The target is xanthine-guanine phosphoribosyltransferase from Idiomarina loihiensis.

Target sequence: MGWHSNREFFVSWEELHRATRELARRQLPAEQYKGIIAVSRGGLVPAAIVSRELNIRVVDCVAVSSYDHTEQRDDLQVMKDVTATEDGEGFLVVDDLVDTGNTMKFLRERLPKAKFVTVYAKPSGMEMVDDFVADLAQDTWIHFPWDMHLHYIEPLAGQES

Starting minibinder sequence: QDYEYDGYYLYVEDKGNFLIVYLIDEDDIEVFVFNLKSDKVVFFEVPADDYEELLKRLEEALQ

Computed backbone of the complex, before any changes:
Amino acid sequence: MGWHSNREFFVSWEELHRATRELARRQLPAEQYKGIIAVSRGGLVPAAIVSRELNIRVVDCVAVSSYDHTEQRDDLQVMKDVTATEDGEGFLVVDDLVDTGNTMKFLRERLPKAKFVTVYAKPSGMEMVDDFVADLAQDTWIHFPWDMHLHYIEPLAGQES
Amino acid sequence: QDYEYDGYYLYVEDKGNFLIVYLIDEDDIEVFVFNLKSDKVVFFEVPADDYEELLKRLEEALQ
């Protein structure tokens, strides 16, 4: 029935670059930010692009795993290092995609004054970010260029539109 | 108004525990070295024609 109705969206390096430049443009003026926090791993490349586009040279990282996401404060030391002070004020938090929003919800609790942005957003999570460039259907399986090595692609004859 | 993408070249290198992002134009290379184990990042910029400085800074960042 709808069990295999998922859409697939393959993002090329060129499309990612273009979309992330648009994300950066939307965050102008750059002077409102003192730094960028990349959400590892999907946000690393987007954050580097945004850093160049806005000429913001303070870039740091945070990682939130499924285990860390379900438990309180396993990454506390990393989060404190990233924010330094002031609940994230002046920081732009960058990720590639917000899906369910759980990662963003976790990070907002620790960085309530930061601005959260992604390149792509799905309906379930889009309220957890302050901006995004393109929306996707909730059942879309997005394949970022850094993830394209080991996945099966169904033959076109077997796919539903 | 939309403009074609222009101004710098994006290159990404995966070296196991490191993800390296290069942003390259004719004058400069900006480099991000992301340590995937420690979640630390090193950023530096070198002149595009200074290959020796690029290699030196990369070696330092990858240690």
């Amino acid at each position: 029935m709808g069990w295999h109705s998922n859409r697939e969206f393959f993002v090329s390096w060129e499309e990612l670059h273009r979309a992330t430049r648009e994300l950066a443009r939307r965050q102008l003026p750059a002077e409102q930010y003192k730094g960028i926090i990349a959400v590892s791993r999907g946000g690393l490349v987007p954050a580097a692009i945004v850093s160049r586009e806005l000429n913001i040279r303070v870039v740091d990282c945070v990682a939130v795993s499924s285990y860390d996401h379900t438990e309180q404060r396993d990454d506390l030391q990393v989060m404190k290092d990233v924010t330094a002070t002031e609940d994230g004020e002046g920081f732009l938090v960058v990720d590639d995609l917000v899906d369910t929003g759980n990662t963003m919800k976790f990070l907002r609790e620790r960085l309530p004054k930061a601005k959260f942005v992604t390149v792509y957003a799905k309906p379930s999570g889009m309220e957890m970010v302050d901006d995004f460039v393109a929306d996707l259907a909730q059942d879309t399986w997005i394949h970022f260029p850094w993830d394209m090595h080991l996945h099966y692609i169904e033959p076109l004859a077997g796919q539903e539109s | 108004q939309d403009y074609e993408y222009d101004g710098y070249y994006l290159y990404v290198e995966d070296k196991g525990n490191f993800l390296i992002v290069y942003l390259i134009d004719e004058d400069d290379i900006e480099v991000f070295v992301f340590n995937l184990k420690s979640d630390k990042v090193v950023f530096f910029e070198v002149p595009a024609d200074d290959y020796e400085e690029l290699l030196k800074r990369l070696e330092e960042a990858l240690q």

Every structure and every effect on binding described here was predicted by computation, not measured.

## Mutant 1: position 21

The binder edit p.Val21Ile was predicted to be harmful relative to the starting design, which remained the incumbent. Val21, on the binder's second strand, rested against Ala48 in a target helix. Isoleucine kept that contact and also reached the target's Leu44 and Val45. Touching more hydrophobic surface brought no benefit, perhaps because the extra carbon crowded a space that valine already filled.

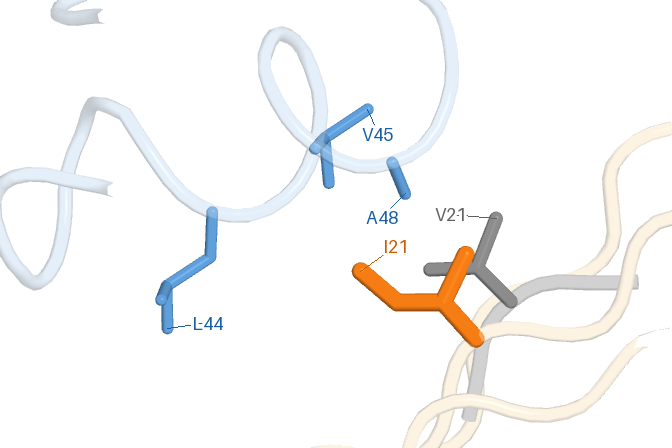
The p.Val21Ile edit beside target Leu44, Val45 and Ala48, with the old side chain gray, the new one orange and target residues blue. In every panel, a dashed line is a polar contact in that particular model; the description keeps to bonds found in a majority of the models.

## Mutant 2: positions 4 and 19

With p.Glu4Leu+p.Leu19Glu, the binder was far less likely to bind, by the model, and could not be placed reliably on the target. Glu4, in a binder loop, had only grazed target Arg21, whereas Leu19 on the second strand had lain against target Leu44. Putting a carboxylate on that hydrophobic surface was the likelier cause, since burying a charge is costly, but neither edit was tested alone.

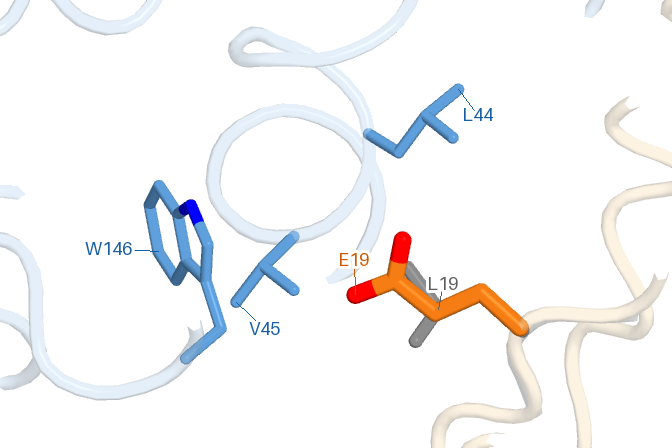
The p.Leu19Glu edit with target Leu44, Val45 and Trp146.

## Mutant 3: positions 23 and 24

The pair p.Leu23Ile+p.Ile24Thr came out far behind the incumbent in the prediction. Leu23, on the second strand, had contacted the target's Ala48 and Arg52, while its neighbor Ile24 had no consistent target contact. The mutant had no dependable pose. Isoleucine branches nearer the backbone than leucine and may have fitted poorly, or the more polar threonine may have unsettled the binder's own fold.

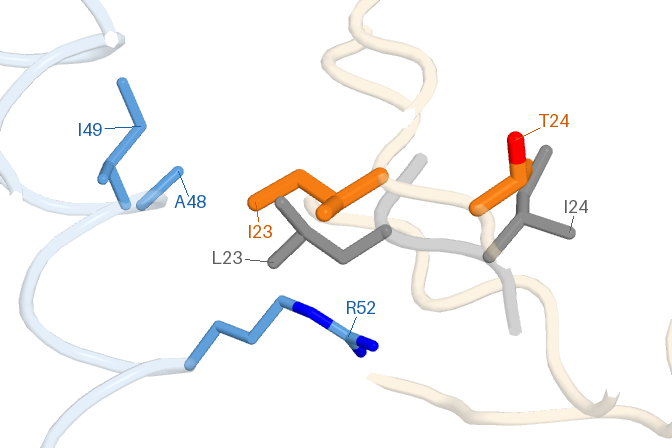
The p.Leu23Ile+p.Ile24Thr edits near target Ala48, Ile49 and Arg52.

## Mutant 4: position 34

The p.Phe34Tyr mutant was expected to be a weaker binder than the incumbent. On the third strand, tyrosine met the same target residues as phenylalanine, Leu44 and Cys61. The pose shifted, however, and binder Asp39 gained a hydrogen bond to target Ser40 and a contact with target Ala63. Those gains do not explain the decline; possibly the added hydroxyl was awkward to accommodate in a largely nonpolar site.

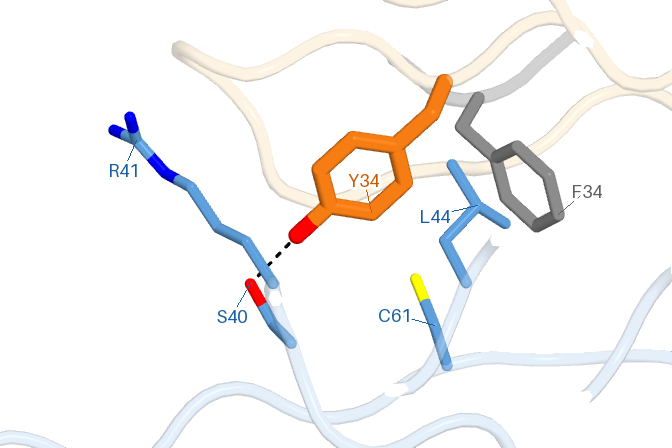
The p.Phe34Tyr edit among target Ser40, Arg41, Leu44 and Cys61.

## Mutant 5: position 32

The edit p.Phe32Ile was expected to reduce affinity sharply. Phe32, on the third strand, had spanned the target's helical Ala48 and Ser51 and its strand residue Val59. With isoleucine, no convincing complex emerged. Both side chains are hydrophobic, so the result suggested that the reach and flat face of the ring mattered here.

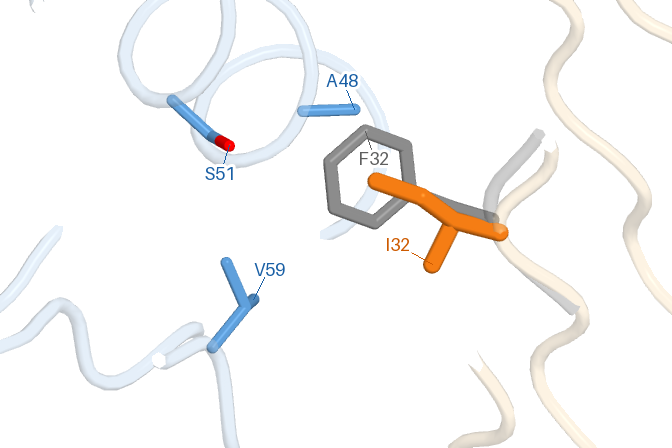
The p.Phe32Ile edit with target Ala48, Ser51 and Val59.

## Mutant 6: position 30

The prediction put p.Glu30Lys far behind the incumbent. Glu30, on the third strand, had formed salt bridges with the target's Arg52 and Arg57, and the lysine mutant had no trustworthy pose. Reversing the charge presumably replaced attraction to those arginines with repulsion.

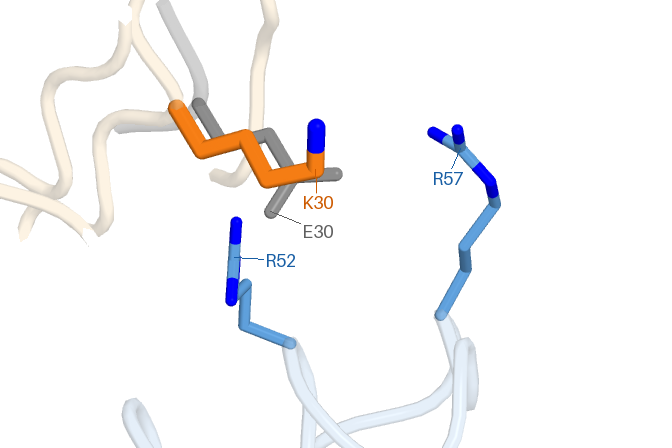
The p.Glu30Lys edit with target Arg52 and Arg57.

## Mutant 7: positions 21 and 34

Combining p.Val21Ile+p.Phe34Trp was predicted to be very harmful. In the incumbent, Val21 met target Ala48 and Phe34 met target Leu44 and Cys61; with both enlarged, the binder's placement became uncertain. The isoleucine alone had cost less, so the bulky tryptophan probably added to the damage, either by itself or through crowding the same patch.

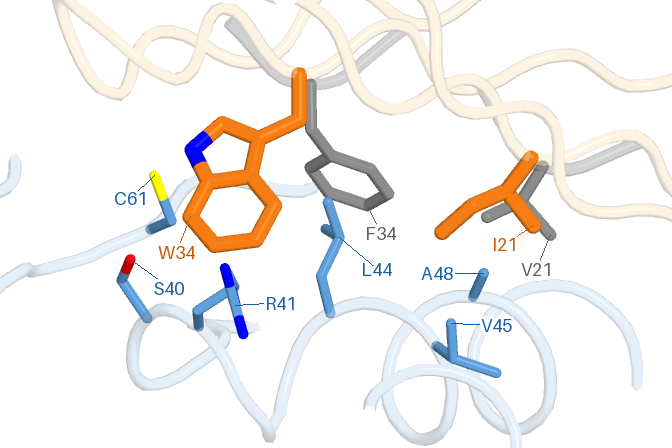
The p.Val21Ile+p.Phe34Trp edits with target Leu44, Val45, Ala48 and Cys61.

## Mutant 8: positions 8 and 34

A binder carrying p.Tyr8Gln+p.Phe34Lys was expected to be much weaker than the incumbent, and it lacked a reliable pose. The loop residue Tyr8 had hydrogen-bonded to target His17 and Glu53 while lying against them and Arg52. Glutamine can form hydrogen bonds but lacks the ring's surface and reach. Lysine at 34 meanwhile put a charge where a ring had covered target Leu44 and Cys61. Either edit could have been responsible.

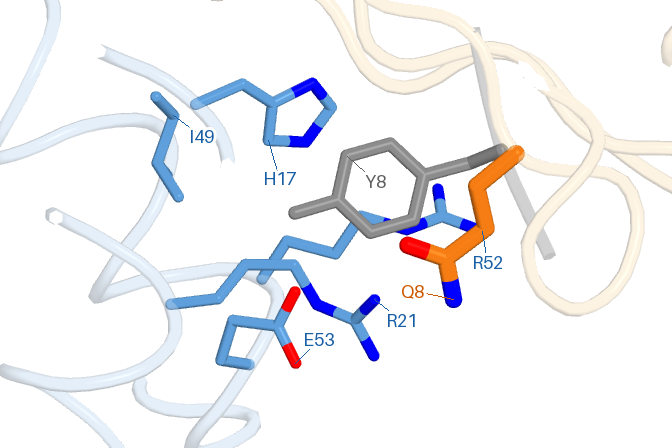
The p.Tyr8Gln edit, laid onto the earlier design's pose, with target His17, Arg52 and Glu53.

## Mutant 9: position 43

The edit p.Phe43Leu was expected to enhance affinity, and this mutant became the incumbent. On the fourth strand, leucine lay against target Arg57 as phenylalanine had, while binder Phe32 lost contact with target Val59. The contacts offered no clear reason for the gain, but the aromatic ring was evidently dispensable.

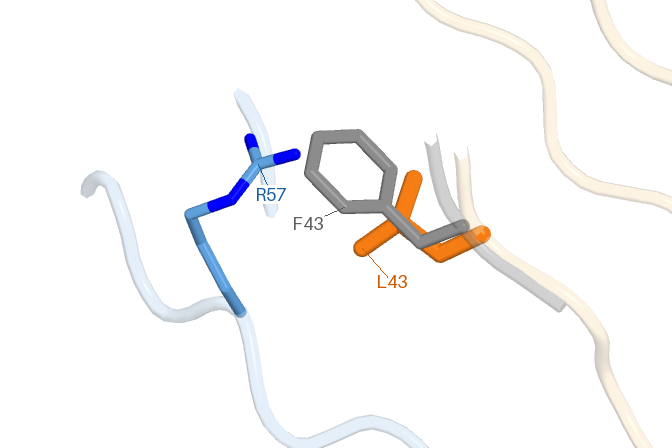
The p.Phe43Leu edit beside target Arg57.

## Mutant 10: positions 32 and 34

By the model, p.Phe32Val+p.Phe34Val made the binder far less likely to bind than the new incumbent. The ring at 32 had covered target Ala48 and Ser51, and the ring at 34 target Leu44 and Cys61. No credible pose remained without them. Valine suits a strand, but it was probably too short to fill the space, although the cost could not be divided between the edits.

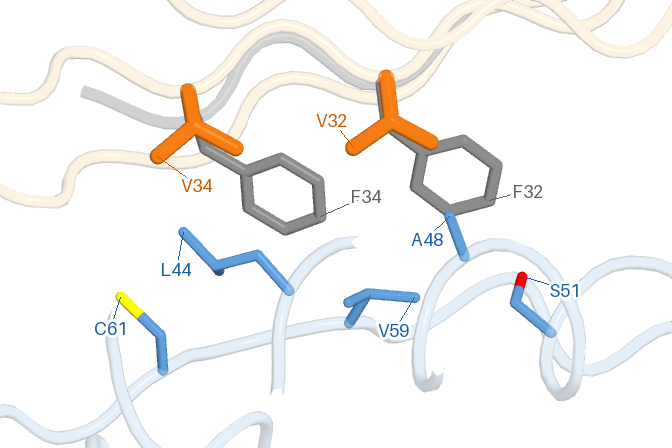
The p.Phe32Val+p.Phe34Val edits with target Leu44, Ala48, Ser51, Val59 and Cys61.

## Mutant 11: position 32

On its own, p.Phe32Thr was predicted to be severely harmful. Where phenylalanine had pressed against target Ala48 and Ser51, threonine only brushed Ala48. Binder Leu43 also lost target Arg57. Binder Leu10 and Leu23 picked up target Val45 and Ile49, respectively, and binder Glu45 made a salt bridge to Arg57, but these did not compensate. As with isoleucine, a smaller, branched side chain seemed a poor substitute for the ring.

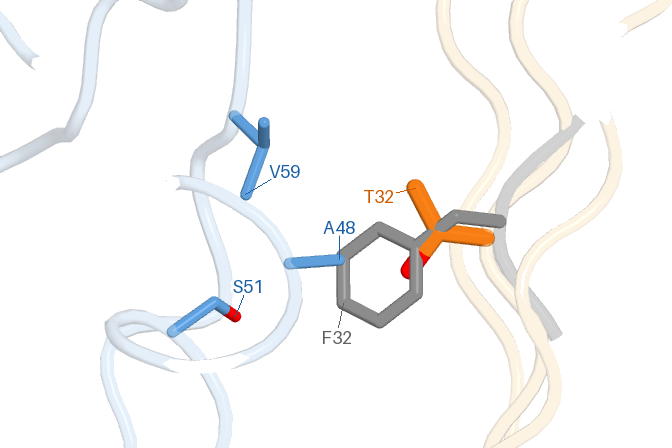
The p.Phe32Thr edit with target Ala48, Ser51 and Val59.

## Mutant 12: positions 30 and 39

The pair p.Glu30Asp+p.Asp39His came out ahead in the prediction and was carried forward as the incumbent. The shorter Asp30 preserved the salt bridges to target Arg52 and Arg57. On the fourth strand, Asp39 had hydrogen-bonded to target Ser66, whereas His39 rested on Ala63 in a target loop. The pose shifted, and the binder's loop residue Asp6 gained packing and a salt bridge with target Arg21. The benefit may have come partly from this repositioning and could not be assigned to either edit.

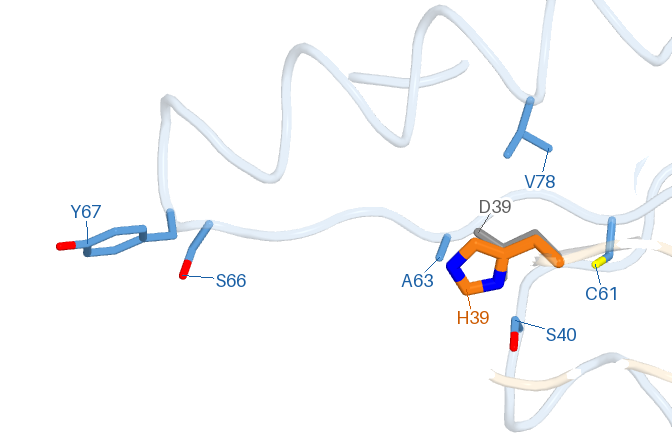
The p.Asp39His edit near target Ser40, Cys61, Ala63 and Ser66.

## Mutant 13: position 21

Made in the updated incumbent, p.Val21Ile was expected to reduce affinity. Isoleucine again extended beyond target Ala48 to Leu44 and Val45, and this time Val12, on the binder's first strand, lost its contact with Val45. A similar outcome in a different background strengthened the inference that the larger side chain interfered with nearby packing.

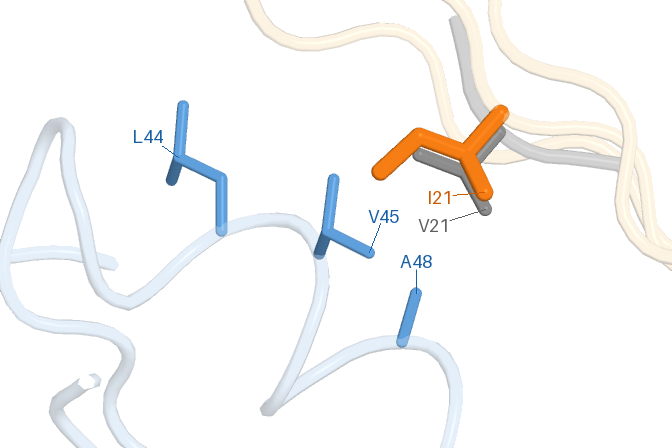
The p.Val21Ile edit with target Leu44, Val45 and Ala48.

## Mutant 14: positions 25 and 41

The p.Asp25Gln+p.Val41Met mutant was expected to be a far weaker binder, and its position on the target was unresolved. Asp25, in a binder loop, had formed a salt bridge with target Arg52, which neutral glutamine cannot make. Val41, on the fourth strand, had lain along the target strand residues Val59, Asp60 and Cys61, where a long, flexible methionine may not have fitted. The two effects could not be separated.

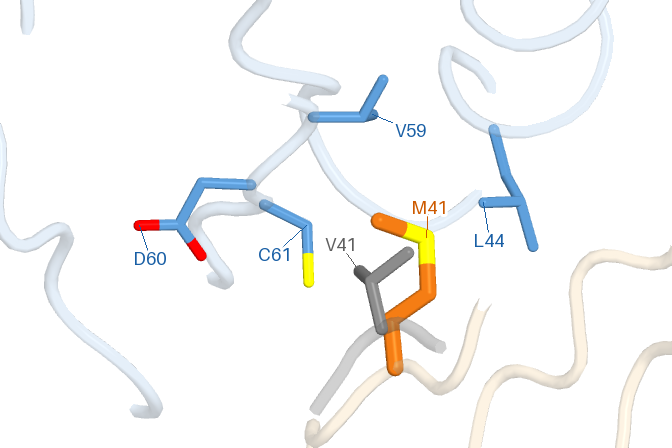
The p.Val41Met edit with target Leu44, Val59, Asp60 and Cys61.

## Mutant 15: position 43

The edit p.Leu43Val was predicted to be harmless but brought no clear gain, so the incumbent kept leucine. Valine contacted target Val59 instead of Arg57. This position appeared to accept either aliphatic side chain, with one contact standing in for the other.

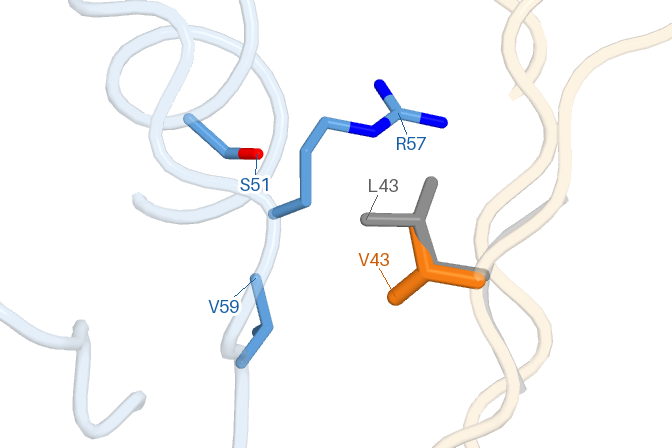
The p.Leu43Val edit with target Ser51, Arg57 and Val59.

## Mutant 16: position 21

With p.Val21Trp, the design fell far behind the incumbent in the prediction. Valine's contact with target Ala48 gave way to a complex too uncertain to interpret. If isoleucine already crowded this site, the much larger indole ring plausibly kept the binder's sheet from settling against the target helix.

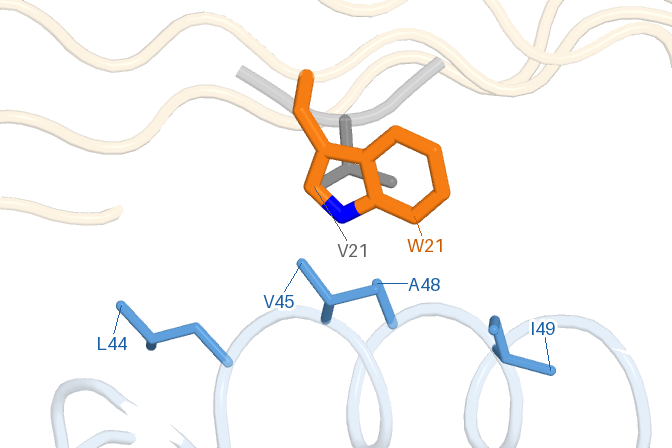
The p.Val21Trp edit among target Leu44, Val45, Ala48 and Ile49.

## Mutant 17: positions 6 and 32

Together, p.Asp6Tyr+p.Phe32Tyr were predicted to be helpful, and the mutant replaced the incumbent. Tyr6 gave up aspartate's salt bridge with target Arg21, but lay along the target's helical His17, Arg18 and Arg21 and hydrogen-bonded to its Glu14. Tyr32 kept the ring against target Ala48 and Ser51 and added hydrogen bonds to Ser51 and the Ala48 backbone. Each tyrosine thus combined packing with a partner for its hydroxyl, though neither was tested separately.

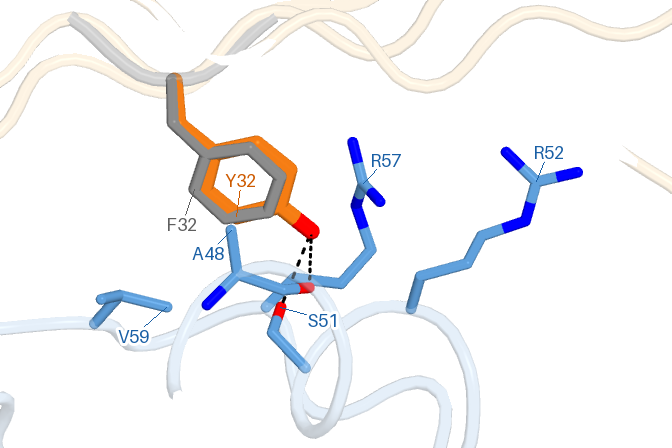
The p.Phe32Tyr edit with target Ala48, Ser51, Arg52, Arg57 and Val59.

## The resulting design

Mutant 17 was the best design overall. It carried p.Asp6Tyr+p.Glu30Asp+p.Phe32Tyr+p.Asp39His+p.Phe43Leu, had a confidently modelled interface, and came out far ahead of the starting design in the prediction.

Final sequence: QDYEYYGYYLYVEDKGNFLIVYLIDEDDIDVYVFNLKSHKVVLFEVPADDYEELLKRLEEALQ

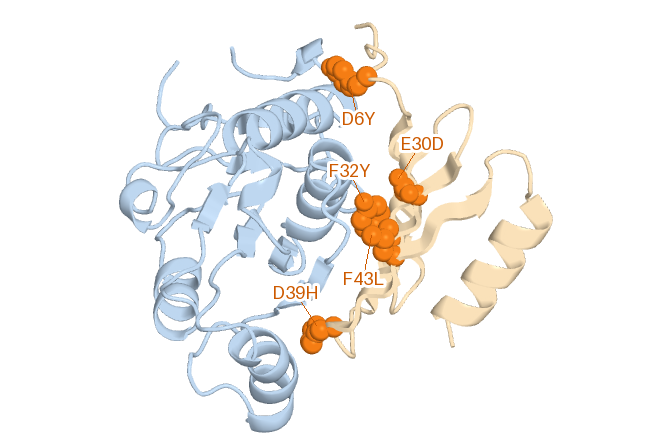
The whole final complex, with the target pale blue, the binder pale orange and the side chains that differ from the start as orange spheres.

## What the target asked of a binder

The predictions favored a closely fitted hydrophobic sheet over the target's Leu44, Val45 and Ala48. On the binder, that meant valine at 21 and phenylalanine at 34, supported by Leu19 and by the untested Leu10 and Val12, which also met target Trp13. Position 32 appeared to need an aromatic ring, and the best design had tyrosine there, bonded to target Ser51. Along the fourth strand, it had His39 on target Ala63 and Val41 on the target's Val59 to Cys61, while leucine or valine served at 43.

Around that center, the predictions favored an acid at binder position 30, facing target Arg52 and Arg57, with Asp25 and Leu23 also meeting Arg52. Binder tyrosines at 3, 6 and 8 supplied packing and hydrogen bonds around target His17, although their individual worth was not established.

The clearest things to avoid, by the model, were a larger residue at binder position 21, a smaller branched one at 32, tyrosine at 34 and a positive charge at 30. Paired edits also argued, less directly, against charges at 19 or 34, resizing Phe34, and disturbing Tyr8, Leu23, Asp25 or Val41.